# Fitting a Helical Minibinder to a Cupin Surface

This site posed a problem of mixed chemistry. Nonpolar side chains lay among charges and backbone groups on strands and loops, and a binder had to cover them while compensating any polar group it deprived of water. The target was a cupin type-2 domain-containing protein from Halobacteria, and the binder was a 64-residue miniprotein that faced it with two helices.

Target sequence: MEEVPQAACETVEAVDGVHLTQMAVGEEMSVQQFHIDPGAAVPEHSHRHEQVGYVVKGTFTFHVNGEEYVIGPGDSYVVPSEEPHEARNDGEEPVRGIDVFSPPRPNPDWQD

Starting binder: QEKRSLANLFEMIVQLVLMLIRARRKLKKDPNDEKTKKRVAKLEKALKETQAEYKAQKAEEAAQ

Structure prediction before any mutation:
């Protein structure tokens, strides 16, 4: 077992208003914490990793294949491998939560 | 020269962020690892350049 306390983790602002904190990384999966400022958006993108998320605070609005999904505190979601998705914070408070990826992110060093 | 989409640039940024965090943790455990020092510097430069490209591309698309 390895403890990964938040206080020991680095947070980086990836793009304006989108803050990512790398948390625990295992052999089969990794978890990152996100903090999305009011009005900020994670642009539409895709990745090979299956993504399972959970919202702790705020309202995270996804747009996927022409459909809108509104995820509130205590709710979860799954984004299949390679499914394009956009996520927005259209509210006035921060959106905070976690995303779990399988396989782990980032890719292994030999793929760099 | 191939022009990257906002989606591709965002994915590049996330990968660079996570690789940089991993490289910084490794360097913290062994501060005299010269290979890791060079890798951290390379990743910091690549991240900064890619973030700048993303911001410029985003601004260009908003103006269209």
């Amino acid at each position: 077992m390895e403890e990964v306390p938040q206080a020991a983790c680095e947070t980086v602002e990836a793009v304006d208003g989108v803050h990512l904190t790398q948390m625990a990384v295992g052999e089969e999966m990794s978890v990152q914490q996100f903090h999305i400022d009011p009005g900020a958006a994670v642009p539409e993108h895709s990745h090979r990793h299956e993504q399972v998320g959970y919202v702790v605070k705020g309202t995270f609005t996804f747009h996927v294949n022409g459909e809108e999904y509104v995820i509130g505190p205590g709710d979860s979601y799954v984004v299949p491998s390679e499914e394009p998705h956009e996520a927005r914070n259209d509210g006035e408070e921060p959106v905070r939560g976690i995303d779990v990826f399988s396989p782990p992110r980032p890719n292994p060093d030999w793929q760099d | 020269q191939e022009k990257r989409s906002l989606a591709n640039l965002f994915e590049m940024i996330v990968q660079l962020v996570l690789m940089l965090i991993r490289a910084r943790r490794k360097l913290k455990k062994d501060p005299n690892d010269e290979k890791t020092k060079k890798r951290v510097a390379k990743l910091e430069k690549a991240l900064k350049e890619t973030q700048a490209e993303y911001k410029a591309q985003k601004a260009e698309e908003a103006a269209q």

All structures and binding effects here, however plausible, were computed rather than measured. Each mutant was made from and compared with the reference, the best design so far. Substitutions always refer to the binder.

## 1. V17I and I21Q

The helix 1 substitutions V17I and I21Q left predicted affinity about the same, so the starting design remained the reference. Position 17 still touched target V12 and A14. The glutamine hydrogen-bonded to the backbone of target E10, L20 and Q22, but polar contacts lost elsewhere may have offset this.

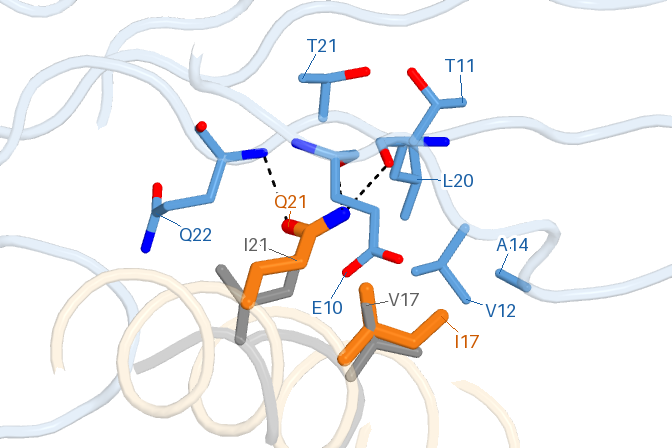
I21Q and V17I near target E10, V12, A14, L20 and Q22, with old side chains gray, new ones orange and target residues blue. The close-ups each come from a single predicted structure, whose polar contacts are dashed; some don't hold up in repeat predictions, and the text doesn't count them.

## 2. A7Y and V17I

Predicted affinity was lower with A7Y and V17I. Alanine 7 had rested against target H45, while tyrosine also reached E44 and hydrogen-bonded to S46. Farther along helix 1, however, binder I21 and R22 lost contacts, suggesting that the helix had shifted.

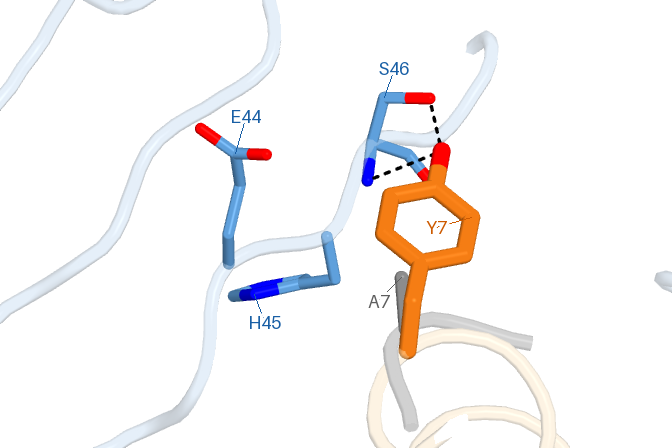
A7Y beside target E44, H45 and S46.

## 3. F10N and Q51N

Combining F10N with Q51N gave far lower predicted affinity. The phenylalanine had nestled among target V15, V42, P43 and H45, and the glutamine, on helix 2, had hydrogen-bonded to the backbone of target E13 and A14. The mutant could not be placed reliably, so either loss might have been responsible.

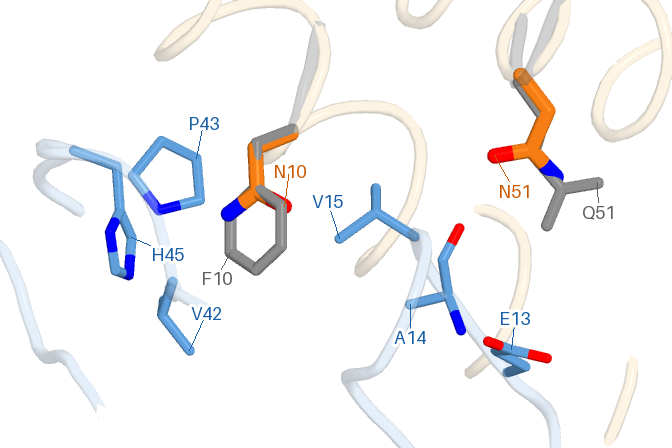
F10N and Q51N overlaid on the reference pose, near target E13, A14, V15, V42, P43 and H45.

## 4. E11R and L18M

With E11R and L18M, predicted affinity was lower. The glutamate's salt bridge to target R105 disappeared, and arginine only grazed target S46. Methionine kept the leucine's contacts with target Q22 and P106 but lost R105. Charge reversal near an arginine was a plausible cause, though not an isolated one.

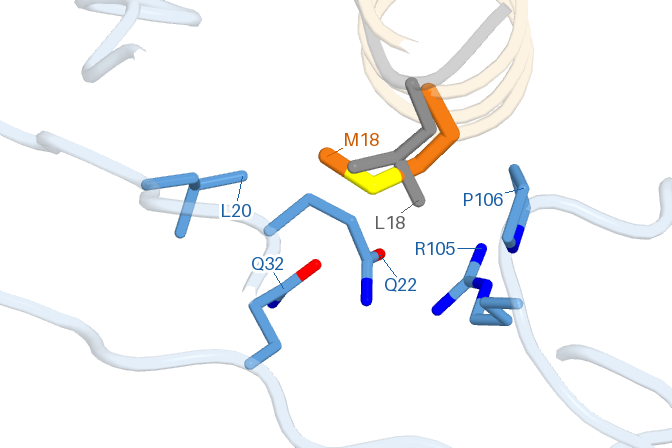
L18M among target L20, Q22, Q32, R105 and P106.

## 5. M19N and Y54F

The mutant carrying M19N and Y54F had higher predicted affinity and became the reference. Methionine had lain against target P106 and D112, whereas asparagine merely brushed P106. On helix 2, ring 54 stayed against target V15 and P43, nonpolar neighbors that may have favored removing its hydroxyl.

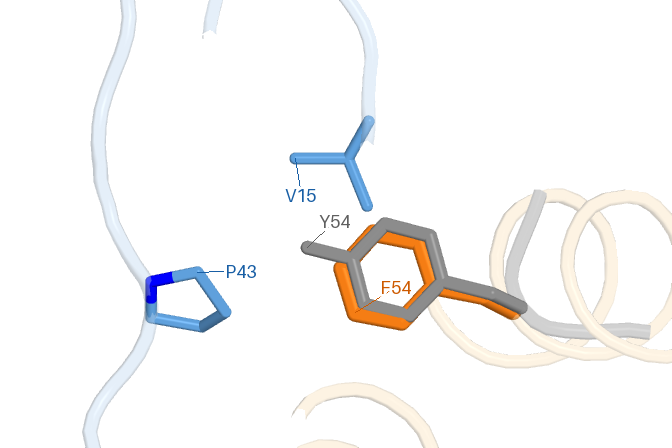
Y54F beside target V15 and P43.

## 6. I21V

On its own, I21V gave higher predicted affinity and was carried forward. Isoleucine had touched target E10, V12 and Q22, while the smaller valine reached only E10. Lost contacts did not explain the gain, but trimming the side chain may have eased crowding.

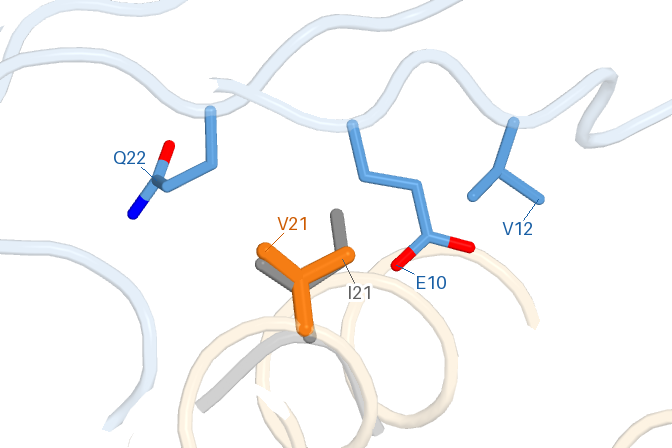
I21V near target E10, V12 and Q22.

## 7. F10V

Predicted affinity was far lower after F10V. Valine retained target P43 and H45 but no longer reached V15 or V42. Since both side chains were nonpolar, this patch apparently required the size and shape of the ring as well.

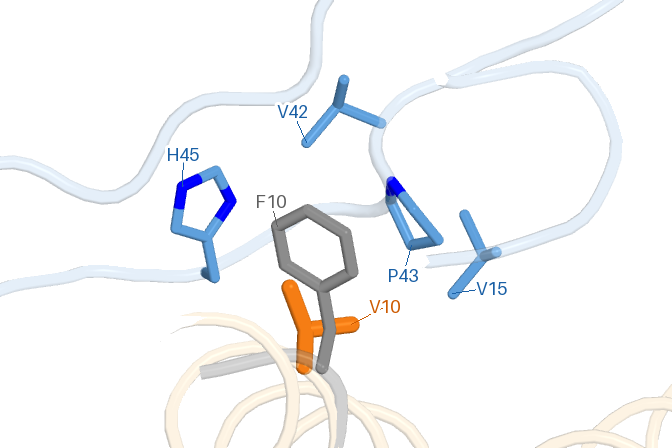
F10V among target V15, V42, P43 and H45.

## 8. E11D and Q51M

E11D together with Q51M made predicted affinity much lower. The shorter aspartate still formed a salt bridge with target R105. Methionine touched target A14 but had no amide to hydrogen-bond with that strand's backbone, which seemed the likelier cost.

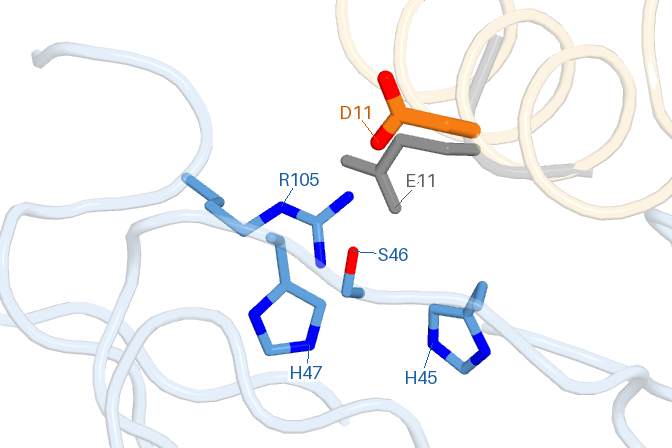
E11D near target H45, S46, H47 and R105.

## 9. L18A and R22Y

Predicted affinity was higher with L18A and R22Y, and both entered the reference. Alanine gave up target Q22 while keeping R105 and P106. Tyrosine exchanged the arginine's polar links to target N107 and D109 for contact with V25, and stayed against P106. Binder Q15 gained hydrogen bonds to target R105, suggesting that helix 1 had settled more snugly.

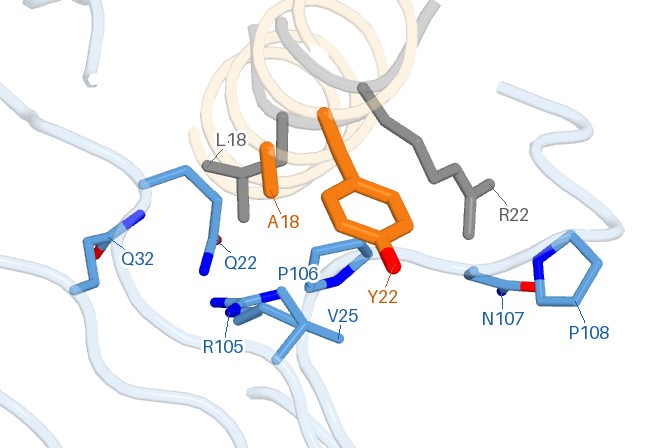
R22Y and L18A near target Q22, V25, R105, P106 and N107.

## 10. N19A and F54Y

Pairing N19A with F54Y produced far lower predicted affinity. In the reference, the asparagine now hydrogen-bonded to the backbone of target N107 and touched W110. Alanine did neither, and binder Q15 also lost its bonds to target R105. Ring 54 kept its partners, although a cost from the restored hydroxyl remained possible.

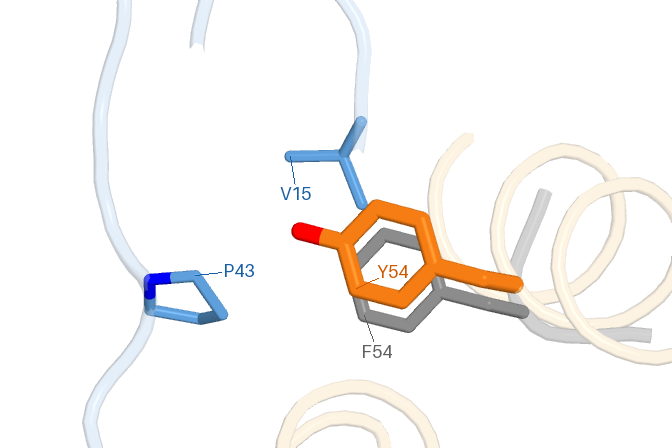
F54Y beside target V15 and P43.

## 11. V17I and A18M

For V17I with A18M, predicted affinity was much lower. Isoleucine added target A14 and methionine added target L20, Q22 and Q32, yet binder Q15 lost a hydrogen bond to target R105. Extra bulk at position 18 may have wedged the helix away from that loop.

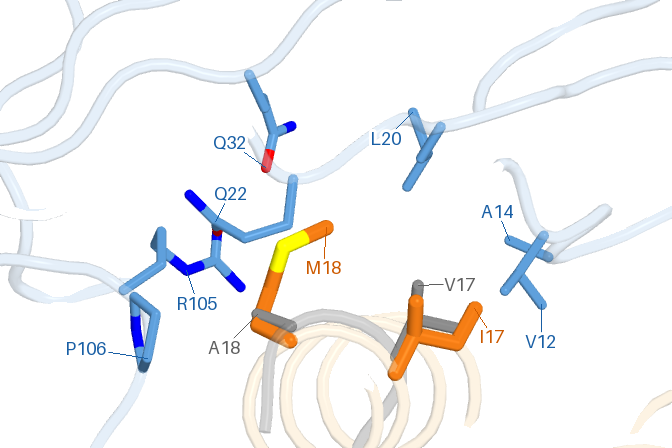
A18M and V17I among target V12, A14, L20, Q22, Q32 and R105.

## 12. Q15F and R25T

Q15F and R25T resulted in far lower predicted affinity. The glutamine had hydrogen-bonded to target R105, and the arginine to the backbone of target Q22 and M23. Neither replacement held a lasting contact, so helix 1 had probably lost useful polar anchoring.

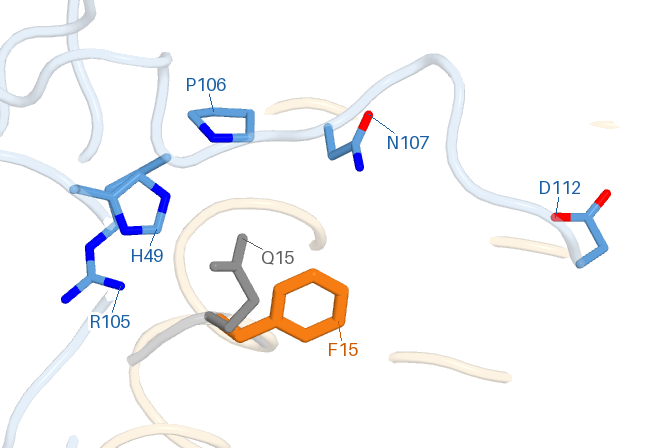
Q15F near target H49, R105, P106 and N107.

## 13. L16G and F54M

Predicted affinity was lower for L16G with F54M. Position 16 had no stable target contact either way, though glycine could have destabilized the helix. The flexible methionine kept target V15 but lost P43, which the flat ring had covered.

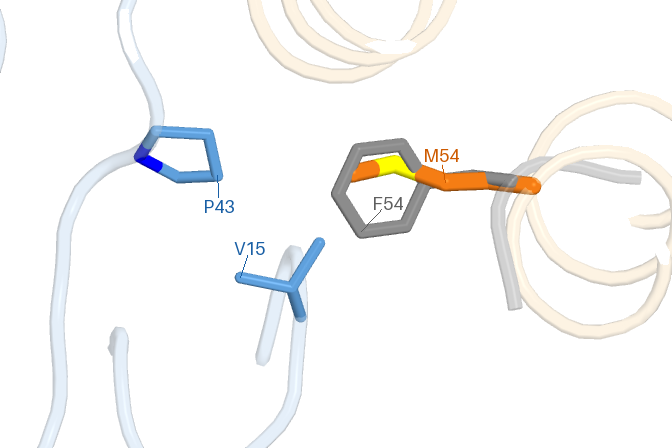
F54M beside target V15 and P43.

## 14. L43Q and Q51I

On helix 2, L43Q and Q51I led to far lower predicted affinity. Position 43 lost its contact with target W110, and isoleucine 51 only skimmed target A14, without the backbone hydrogen bonds. Every replacement of binder Q51 had accompanied a large predicted loss, though always alongside another substitution.

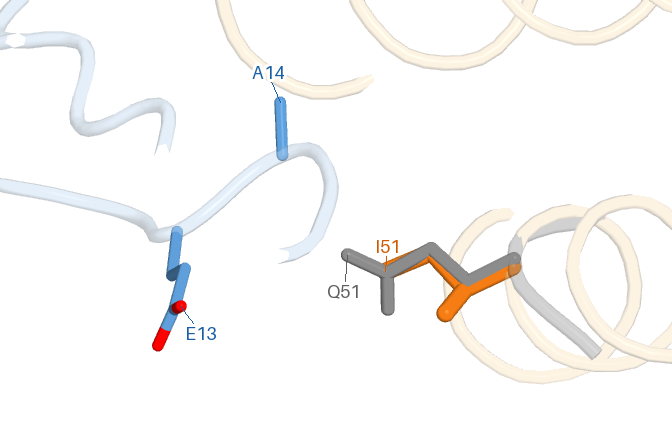
Q51I beside target E13 and A14.

## 15. V21G and R25Q

V21G and R25Q yielded higher predicted affinity, making this mutant the reference. Valine had contacted target E10 and Q22, while glycine scarcely met Q22. Glutamine preserved the arginine's bonds to the backbone of target Q22 and M23 and added contact with C9. Binder K28 also reached target A8, consistent with smaller side chains allowing a closer approach.

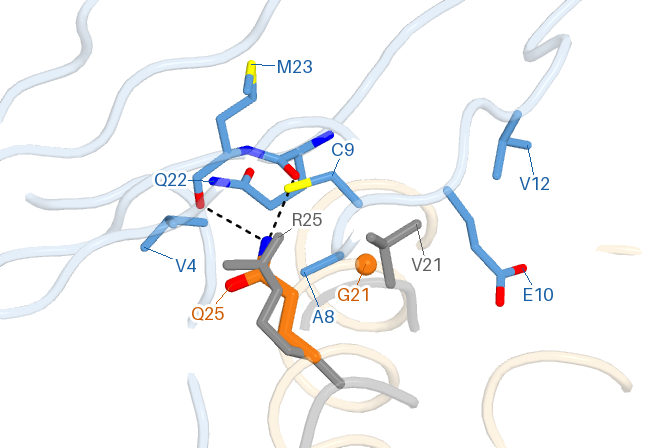
R25Q and V21G near target A8, C9, E10, Q22 and M23.

## 16. N19Y and K28V

Introducing N19Y and K28V gave lower predicted affinity. Tyrosine lay against target P106 and W110 but lacked the asparagine's bond to the N107 backbone, and binder Q15 and R39 lost backbone bonds too. Position 28 still touched target A8, so the disrupted polar network seemed the likelier cause.

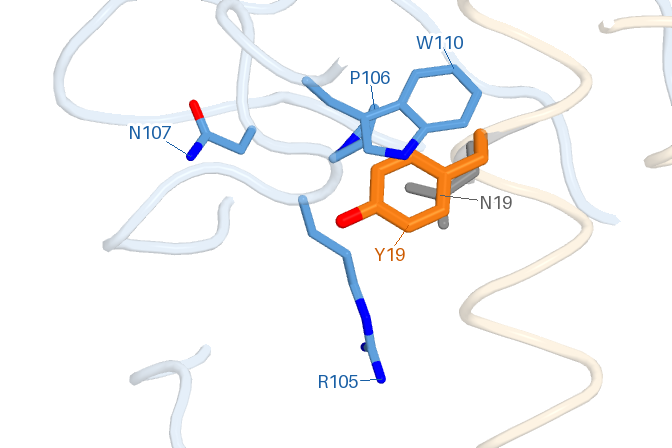
N19Y near target R105, P106, N107 and W110.

## 17. F10H and F54W

Predicted affinity was far lower with F10H and F54W. Histidine kept the phenylalanine's partners but brought polar nitrogens into a largely nonpolar patch. The larger tryptophan held target V15 and lost P43. Aromatic character alone apparently did not suffice.

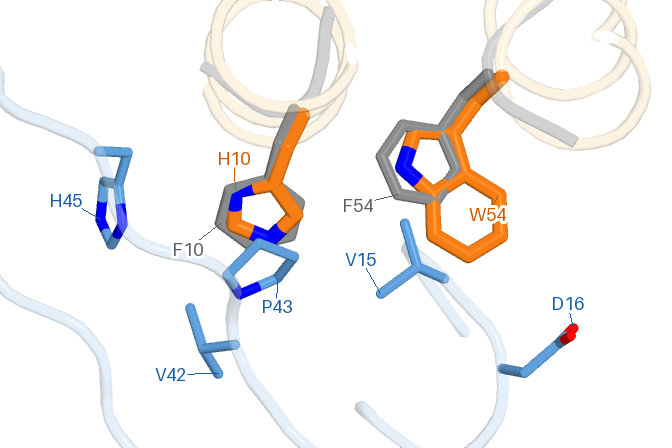
F10H and F54W among target V15, V42, P43 and H45.

## 18. V17I

V17I alone left predicted affinity essentially unchanged and was not kept. Valine had touched target V12, and isoleucine extended to A14 and L20. The extra carbon seemed merely tolerated, which pointed to its companion substitutions as the causes of the losses in mutants 2 and 11.

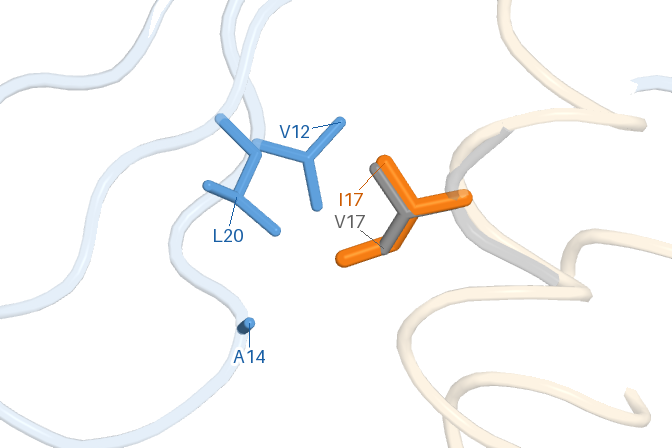
V17I beside target V12, A14 and L20.

## 19. V14I and A46G

With V14I and A46G, predicted affinity was about level, and the reference stood. Valine had rested on target L20, whereas isoleucine made only glancing contact with A14, L20 and R105. Binder V17 picked up target L20, perhaps compensating. Position 46, on helix 2, had no persistent target contact before or after.

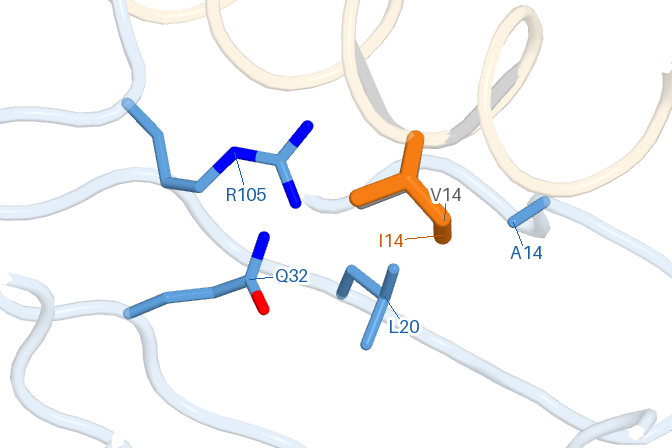
V14I near target A14, L20, Q32 and R105.

## The resulting design

Mutant 15 was the best overall, with far higher predicted affinity than the start. It carried L18A, M19N, I21G, R22Y, R25Q and Y54F.

Final binder: QEKRSLANLFEMIVQLVANLGYARQKLKKDPNDEKTKKRVAKLEKALKETQAEFKAQKAEEAAQ

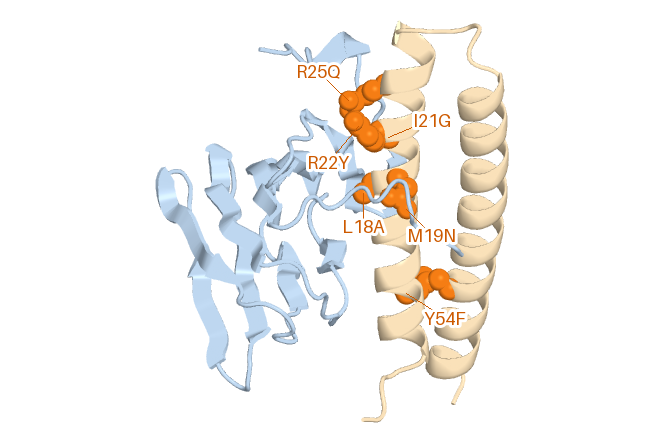
The final complex, with the target pale blue, the binder pale orange and side chains that differ from the start as orange spheres.

## What this target asked of a binder

The predictions favored phenylalanine at binder positions 10 and 54, covering the patch around target V15 and P43, with the most direct evidence at position 10. Along helix 1, valine sufficed at 14 and 17, small residues were preferred at 18 and 21, and tyrosine at 22 lay against target V25 and P106.

Around these, the favored designs matched polar groups to partners. Binder E11 paired with target R105, while the amides of binder Q15, N19, Q25 and Q51 bonded to the target backbone. Most of these preferences were inferred from paired substitutions.

The predictions argued against small or polar residues at binder position 10, positive charge at 11, bulk at 7 or 18, and nonpolar or aromatic replacements for those amides. They favored a close fit with backbone hydrogen bonds intact over simply touching more of the target.